Q: The target is an Abi family protein from Enterobacterales, possibly a single domain of it.

Target sequence: MPTTLYSKPYRTPADLINDLKSKKLEFLDEAEAENTLSQISYYHFKIYLHPLLDPASPGGKHYRKDEYFEYGVELYRFDEKLRVLLFGVIARRLC

Starting nanobody: QVQLVESGGGLVQAGGSLRLSCAASGSISSLFAVGWYRQAPGKQRELVAVIANTGTTKYADSVEGRSTISSDNAKNTVYLQLSSLKPEDTAVYYCNAKPKLGERRGGQYSYWGQGTQVTVSS

In silico complex, binder last:
């Protein structure tokens, strides 16, 4: 039985969105972003936001102007689909 | 490469309406989002409205309730309908296209049109 272990500090989807906004990330639809963050592990998801960071920003921690959370979701969903396709190929070979 | 051509700007009286058009050289369904930005003299360029490939829209507070962004995929065109225009809406309006992440090339994060002037007289 997998559990989502508490990792400190725990942040609600709303807290995560506020943190990302403080780093200048924009959102097309915050309600849908909140829903997405309630269904996925942020610690895995945040890797897909790294390409949106502005390395010239203070400390390299702010996002480039006009970057959207939904870009990260697009990359996450693409990678998810790739994993499913690869798993399907492996399963077919074993059968 | 995406080329964007704006049209529909002009002089209009306060309280009037305009429809801005942004024609794209490629299929707009291959883009992540298309948006409208504006820049008034001495001010920074600001978002007006954006429409994503999912159909999701976002509006700046200053135009919410009196603007509509829409797309016509068959014509590869995105429209911005502005109504109840105010002198404060006077600016150059720019179309912006954002490619999907897999189609970004050489650090190209967005494409801009040349802009269309909107002038609202009192």
């Amino acid at each position: 039985m997998p559990t989502t272990l508490y990792s400190k500090p725990y942040r609600t989807p709303a807290d995560l969105i506020n943190d990302l906004k403080s780093k200048k990330l924009e959102f097309l639809d915050e309600a849908e972003a909140e829903n997405t963050l309630s269904q996925i592990s942020y610690y895995h998801f945040k890797i897909y936001l790294h390409p949106l960071l502005d390395p010239a920003s203070p400390g390299g921690k702010h996002y480039r102007k006009d970057e959207y959370f939904e870009y990260g979701v697009e990359l996450y969903r693409f990678d998810e689909k790739l994993r499913v396709l690869l798993f399907g190929v492996i399963a077919r070979r074993l059968c | 490469q995406v080329q964007l051509v704006e049209s529909g700007g002009g002089l209009v009286q306060a309280g009037g309406s305009l429809r801005l058009s942004c024609a794209a050289s490629g299929s707009i369904s291959s883009l992540f989002a298309v948006g409208w930005y504006r820049q008034a003299p001495g001010k920074q360029r600001e978002l007006v409205a954006v429409i994503a490939n999912t159909g999701t829209t976002k509006y700046a507070d200053s135009v919410e309730g009196r603007s509509t962004i829409s797309s016509d995929n068959a014509k590869n065109t995105v429209y911005l309908q502005l109504s109840s225009l105010k002198p404060e809406d006077t600016a150059v309006y720019y179309c912006n296209a954002k490619p999907k992440l897999g189609e970004r090339r050489g650090g190209q994060y967005s494409y801009w049109g040349q802009g269309t002037q909107v002038t609202v007289s009192s």

A: Every structure and outcome here is predicted by computation, and none is measured.

Q: Numbering each chain sequentially, the first step is T56Q in the binder's CDR2, where Thr56 rests against target Leu28. What happens?

A: The mutation is predicted to be neutral and is not kept. Gln56 also rests on Leu28, suggesting that either side chain can cover it. Elsewhere, binder Tyr37 loses its hydrogen bond to target Asp66.

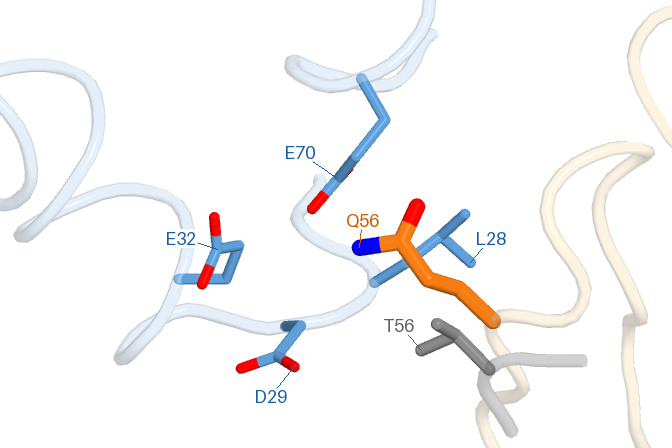
T56Q near target Leu28, Asp29, Glu32 and Glu70, with the old side chain gray, the new one orange and target residues blue. The close-ups each come from a single predicted structure, whose polar contacts are dashed; the text counts only contacts that most of the models share.

Q: What about K100N in CDR3, where Lys100 only grazes target Glu74?

A: It ranks about the same, so the parent sequence stays. Asn100 just brushes Tyr71 and Glu74, and a new salt bridge from binder Arg45 to target Asp66 brings no net gain.

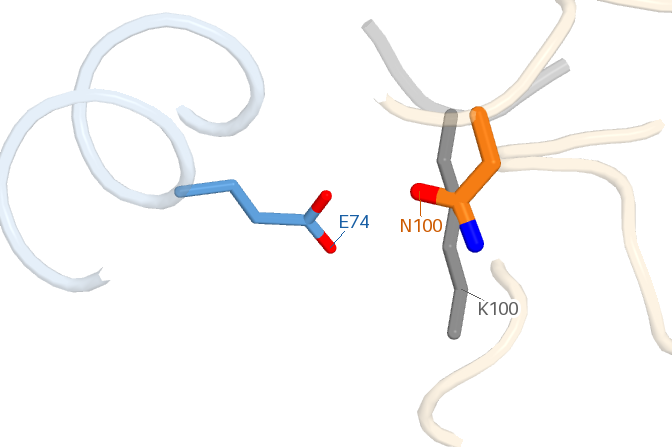
K100N beside target Glu74.

Q: In CDR1, Phe32 lies against target Tyr68, Glu70, Tyr71 and Glu74. How does F32L fare?

A: It ranks better and becomes the parent sequence. Leu32 contacts Leu28, Glu70 and Tyr71. Binder Ala33 and Ala52 now reach Leu28, Thr56 trades Leu28 for a hydrogen bond to target Asp29, and Tyr37 leaves Asp66. The smaller side chain may let the loops settle around Leu28.

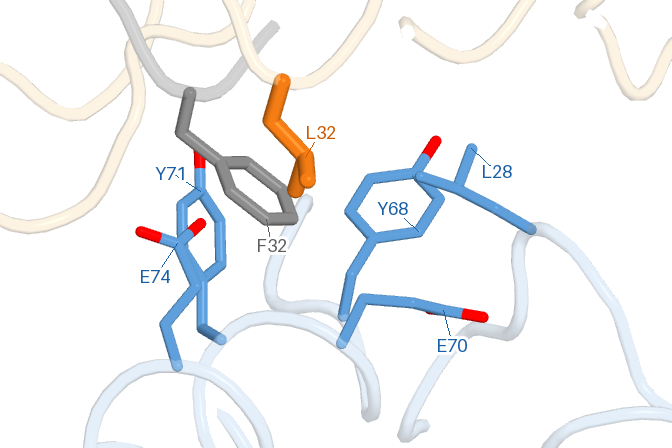
F32L among target Leu28, Tyr68, Glu70, Tyr71 and Glu74.

Q: And L32K, replacing that leucine against Leu28, Glu70 and Tyr71?

A: The calculation disfavors it, and no reliable pose emerges. Despite the nearby glutamates, a charge probably suits this partly nonpolar patch poorly.

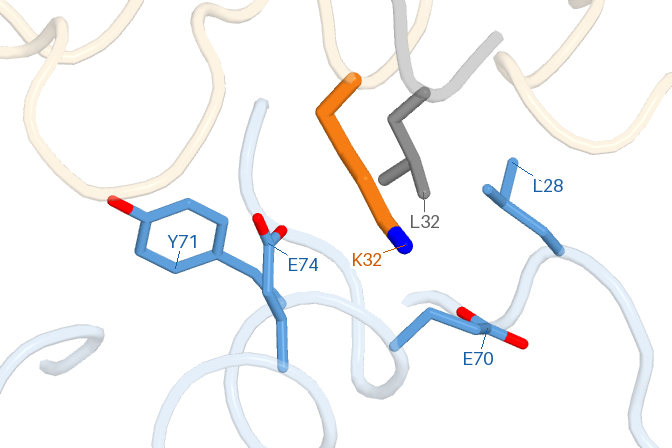
L32K with target Leu28, Glu70, Tyr71 and Glu74.

Q: Arg104 in CDR3 forms a salt bridge with target Glu67 and leans on Tyr71, close to the like charge of target Arg64. What does R104H do?

A: It ranks lower, with the binder's placement uncertain. Histidine is shorter and mostly uncharged, so it probably cannot maintain the salt bridge.

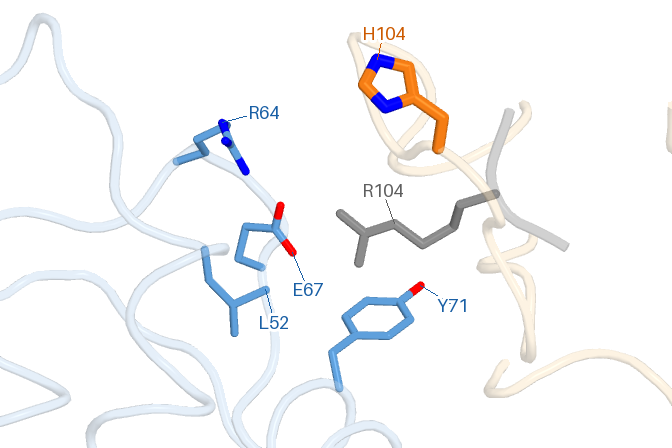
R104H laid onto the parent's pose, near target Leu52, Arg64, Glu67 and Tyr71.

Q: And R104I, at the same site by Glu67 and Tyr71?

A: It ranks far lower and yields no dependable pose. Isoleucine offers Glu67 neither charge nor hydrogen bonding, which likely outweighs any relief from repulsion by Arg64.

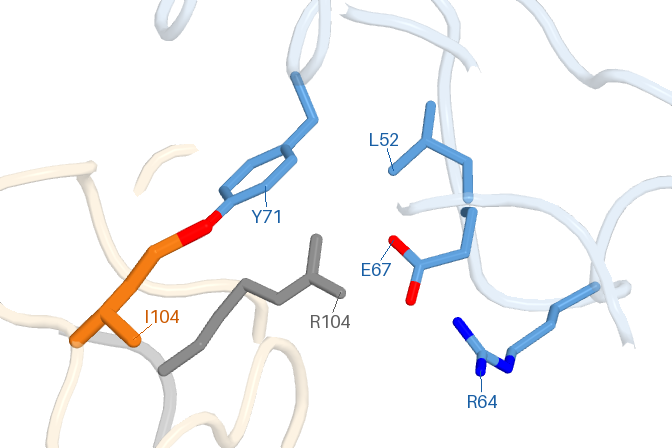
R104I near target Leu52, Arg64, Glu67 and Tyr71.

Q: With Leu32 in place, binder Lys100 skims target Tyr71 and Glu74. What does K100N do here?

A: This time it is predicted to be deleterious. Asn100 only skims Tyr71, binder Ala52 leaves Leu28, and binder Tyr109 gains a hydrogen bond to Arg64. These shifts do not clearly explain the drop.

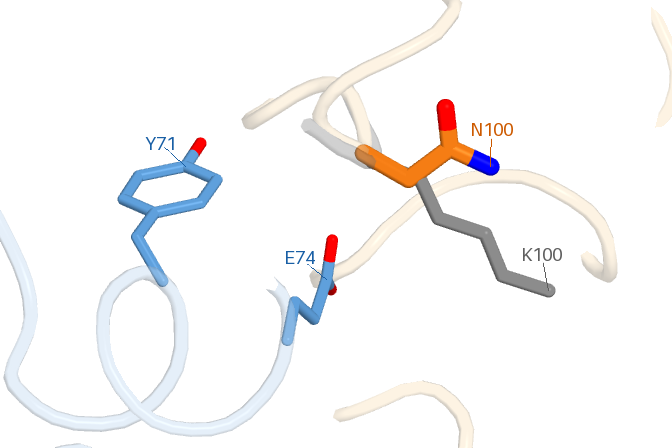
K100N beside target Tyr71 and Glu74.

Q: Next is L101D. Binder Leu101 touches target Tyr71, Glu74 and Leu75, and its backbone hydrogen-bonds to Glu74.

A: The variant is a poorer predicted binder, with no settled pose. Aspartate would remove nonpolar contact and bring a negative charge near Glu74, both plausible costs.

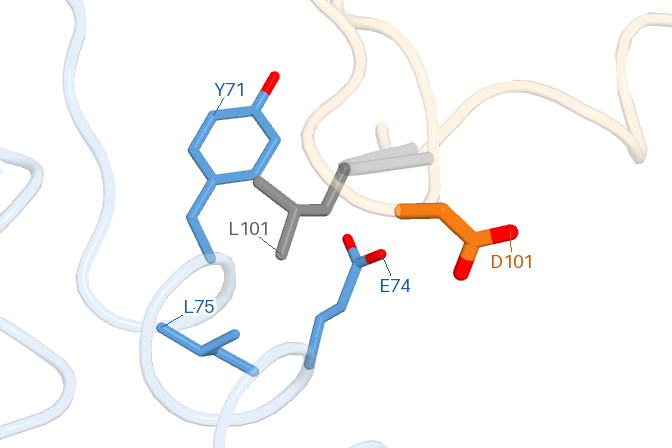
L101D laid onto the parent's pose, by target Tyr71, Glu74 and Leu75.

Q: The backbone of Pro99 in CDR3 hydrogen-bonds to target Tyr71. What comes of P99Y?

A: It ranks worse, and the model cannot place it reliably. Proline's rigidity may hold the loop in position for that bond.

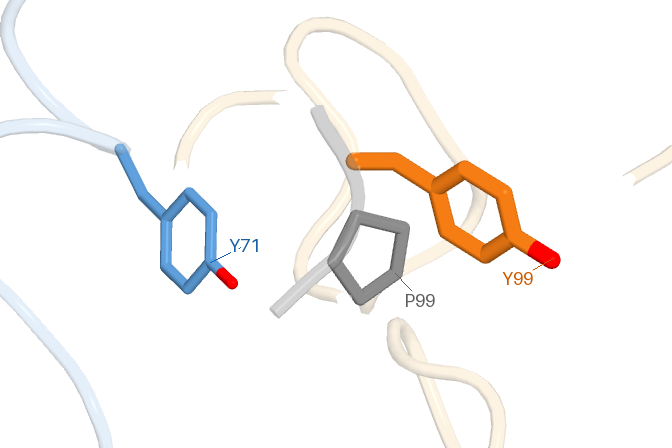
P99Y beside target Tyr71.

Q: How about K98G? Binder Lys98 lies along target Asp66 and Tyr68.

A: It is strongly disfavored by the calculation, leaving the pose unresolved. Glycine removes the side chain covering those residues and may also loosen the base of CDR3.

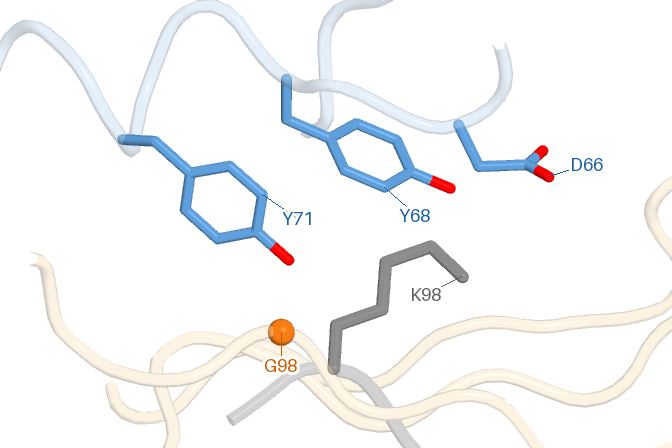
K98G with target Asp66, Tyr68 and Tyr71.

Q: Back at Pro99 and its backbone bond to Tyr71, what does P99M give?

A: A much poorer predicted binder, without a trustworthy pose. Even a flexible, nonpolar side chain does not substitute, which points toward proline's backbone constraint.

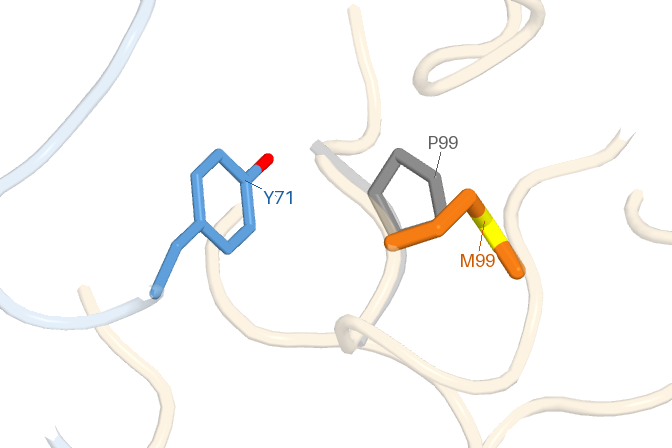
P99M beside target Tyr71.

Q: And P99W, at that same contact with Tyr71?

A: It ranks lower, again with uncertain placement. Each replacement is both larger and less constrained than proline, so crowding could contribute too.

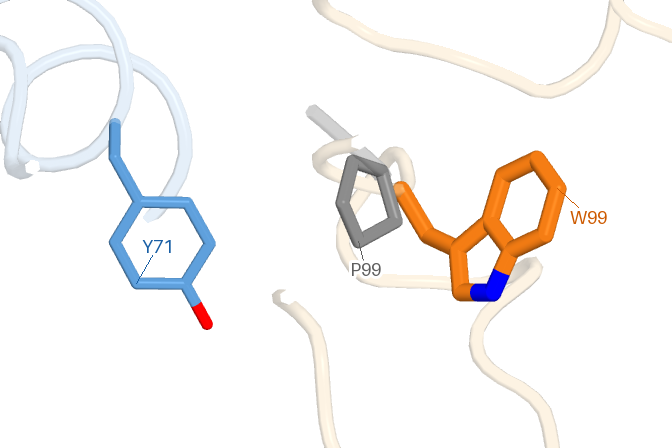
P99W beside target Tyr71.

Q: What about L32V, where binder Leu32 meets Leu28, Glu70 and Tyr71?

A: It ranks far worse, and no clear pose forms. Valine is nonpolar but shorter and branched near the backbone, so it may fail to span the patch.

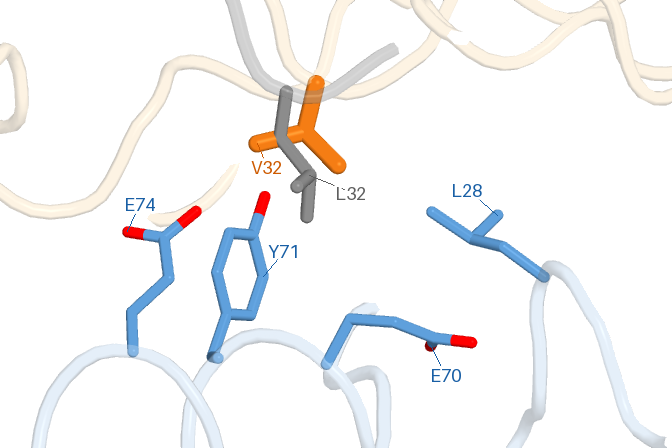
L32V with target Leu28, Glu70, Tyr71 and Glu74.

Q: Binder Lys100 still has only glancing contact with Tyr71 and Glu74. How does K100F do?

A: The calculation disfavors it. Phe100 lies against Glu74 and binder Tyr109 hydrogen-bonds to Arg64, but binder Leu101 and Arg104 both lose their packing against Tyr71. Both replacements here also remove a positive charge near Glu74, which might matter in this parent sequence.

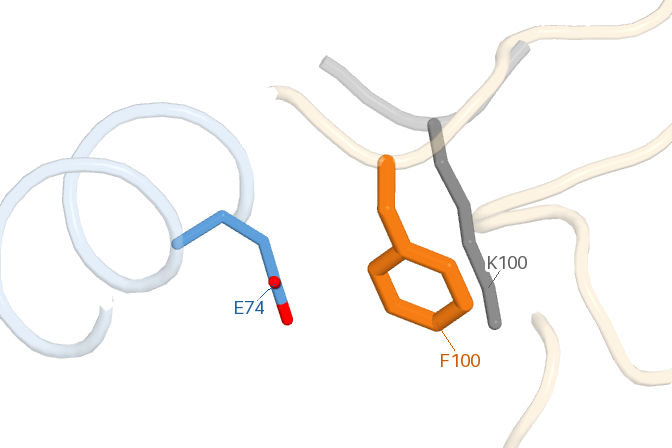
K100F beside target Glu74.

Q: Ala33 in CDR1 nestles against target Leu28. What follows from A33L?

A: It is predicted to be strongly deleterious, with no credible pose. There is probably too little room for leucine.

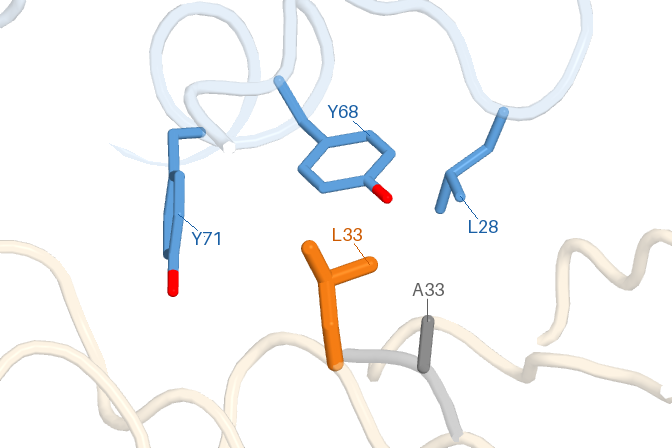
A33L near target Leu28, Tyr68 and Tyr71.

Q: Gln108 in CDR3 makes no consistent contact with the target. What about Q108R?

A: It is predicted to be neutral and is left out. Arg108 also stays clear of the target, so its charge presumably has little to act on.

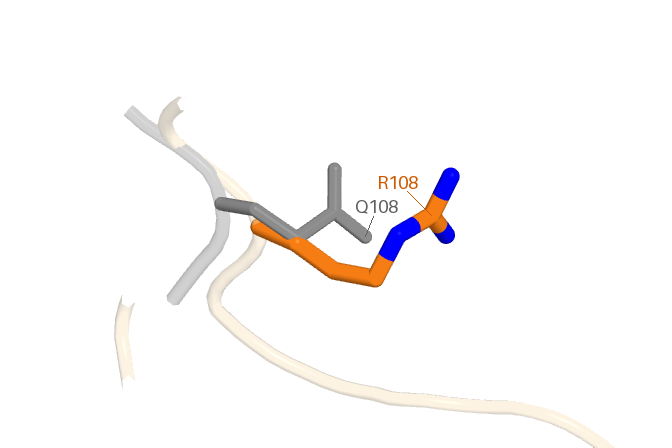
Q108R, with no target residue close enough to draw.

Q: Its neighbor Tyr109 rests on target Arg64. What does Y109N do?

A: The ranking holds about level, and the parent sequence stands. Asn109 contacts Asp66 and hydrogen-bonds to the backbone of target Lys65 and Asp66, perhaps offsetting the lost ring contact.

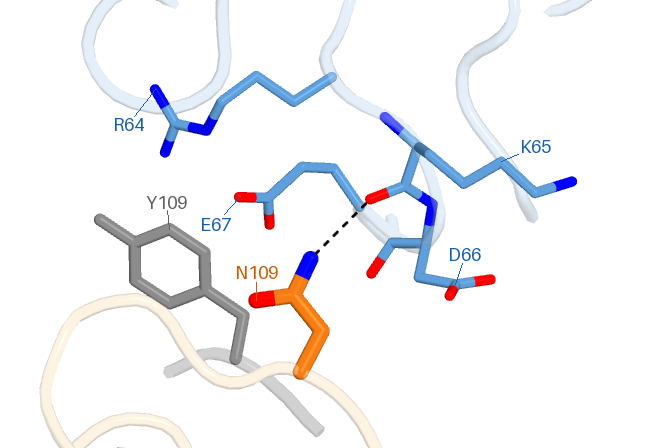
Y109N by target Arg64, Lys65, Asp66 and Glu67.

Q: Gly102 in CDR3 hardly reaches target Glu74. How does G102L fare?

A: It is predicted to be beneficial and joins the parent sequence. Leu102 packs against target Phe78, and its backbone hydrogen-bonds to Glu74. It likely extends nonpolar coverage along this helix, where glycine had no side chain to offer.

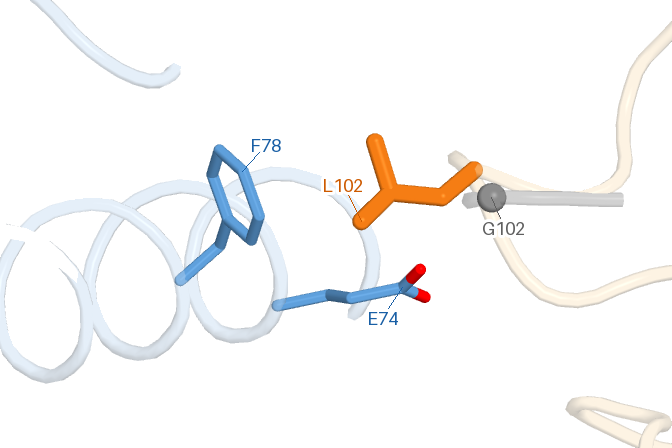
G102L with target Glu74 and Phe78.

Q: In this parent sequence, binder Leu32 contacts Leu28, Tyr68, Glu70 and Tyr71. What does L32F, restoring the starting residue, do?

A: It ranks higher and is kept. Phe32 touches the same residues. Binder Leu101 gains target Leu52, binder Lys58 forms a salt bridge with target Glu26, and Thr56 returns to Leu28 as Ala33, Val50 and Ala52 leave it. Leucine was favored while position 102 was glycine, so the preference may depend on how CDR3 sits, though the contacts do not establish why.

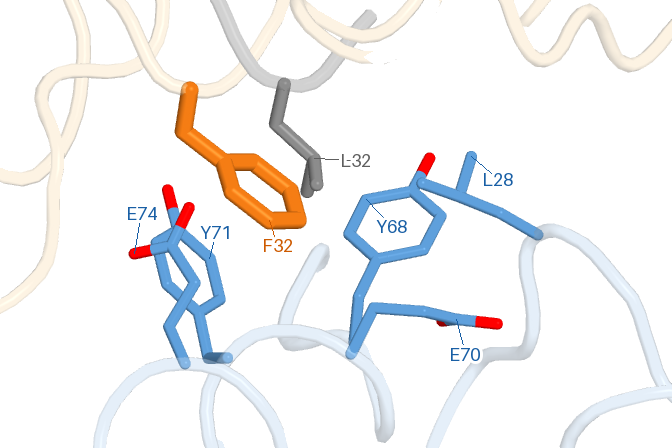
L32F among target Leu28, Tyr68, Glu70, Tyr71 and Glu74.

Q: Which design is best overall?

A: That last one, which differs from the start only by G102L. It ranks far better than the start, and its predicted interface is moderately confident.

Final sequence: QVQLVESGGGLVQAGGSLRLSCAASGSISSLFAVGWYRQAPGKQRELVAVIANTGTTKYADSVEGRSTISSDNAKNTVYLQLSSLKPEDTAVYYCNAKPKLLERRGGQYSYWGQGTQVTVSS

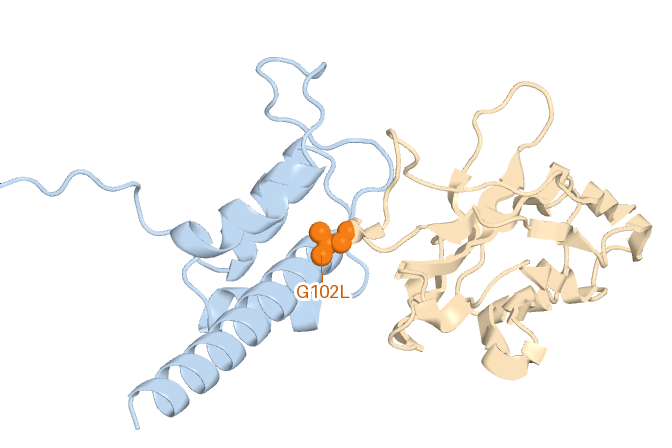
The whole final complex, with the target pale blue, the binder pale orange and the side chain that differs from the start as orange spheres.

Q: What does this target want from a binder?

A: The predictions favor nonpolar coverage of target Tyr71, Leu75 and Phe78, supplied by binder Leu101 and Leu102. Binder position 32 needs a sizable hydrophobic side chain against Leu28, Tyr68 and Tyr71, with phenylalanine preferred alongside Leu102. Pro99 holds a backbone bond to Tyr71, Lys98 covers Tyr68, and Arg104 supplies a long, positive partner for Glu67. Binder Tyr37 and Lys58 add modelled polar contacts to Asp66 and Glu26, but neither is mutated in these steps.

Positions 56, 108 and 109 tolerate the polar replacements tried, while Lys100 is safer retained. The calculations disfavor lysine or valine at 32, bulk at 33, glycine at 98, large residues in place of Pro99, an acid at 101, and shorter, uncharged residues at 104.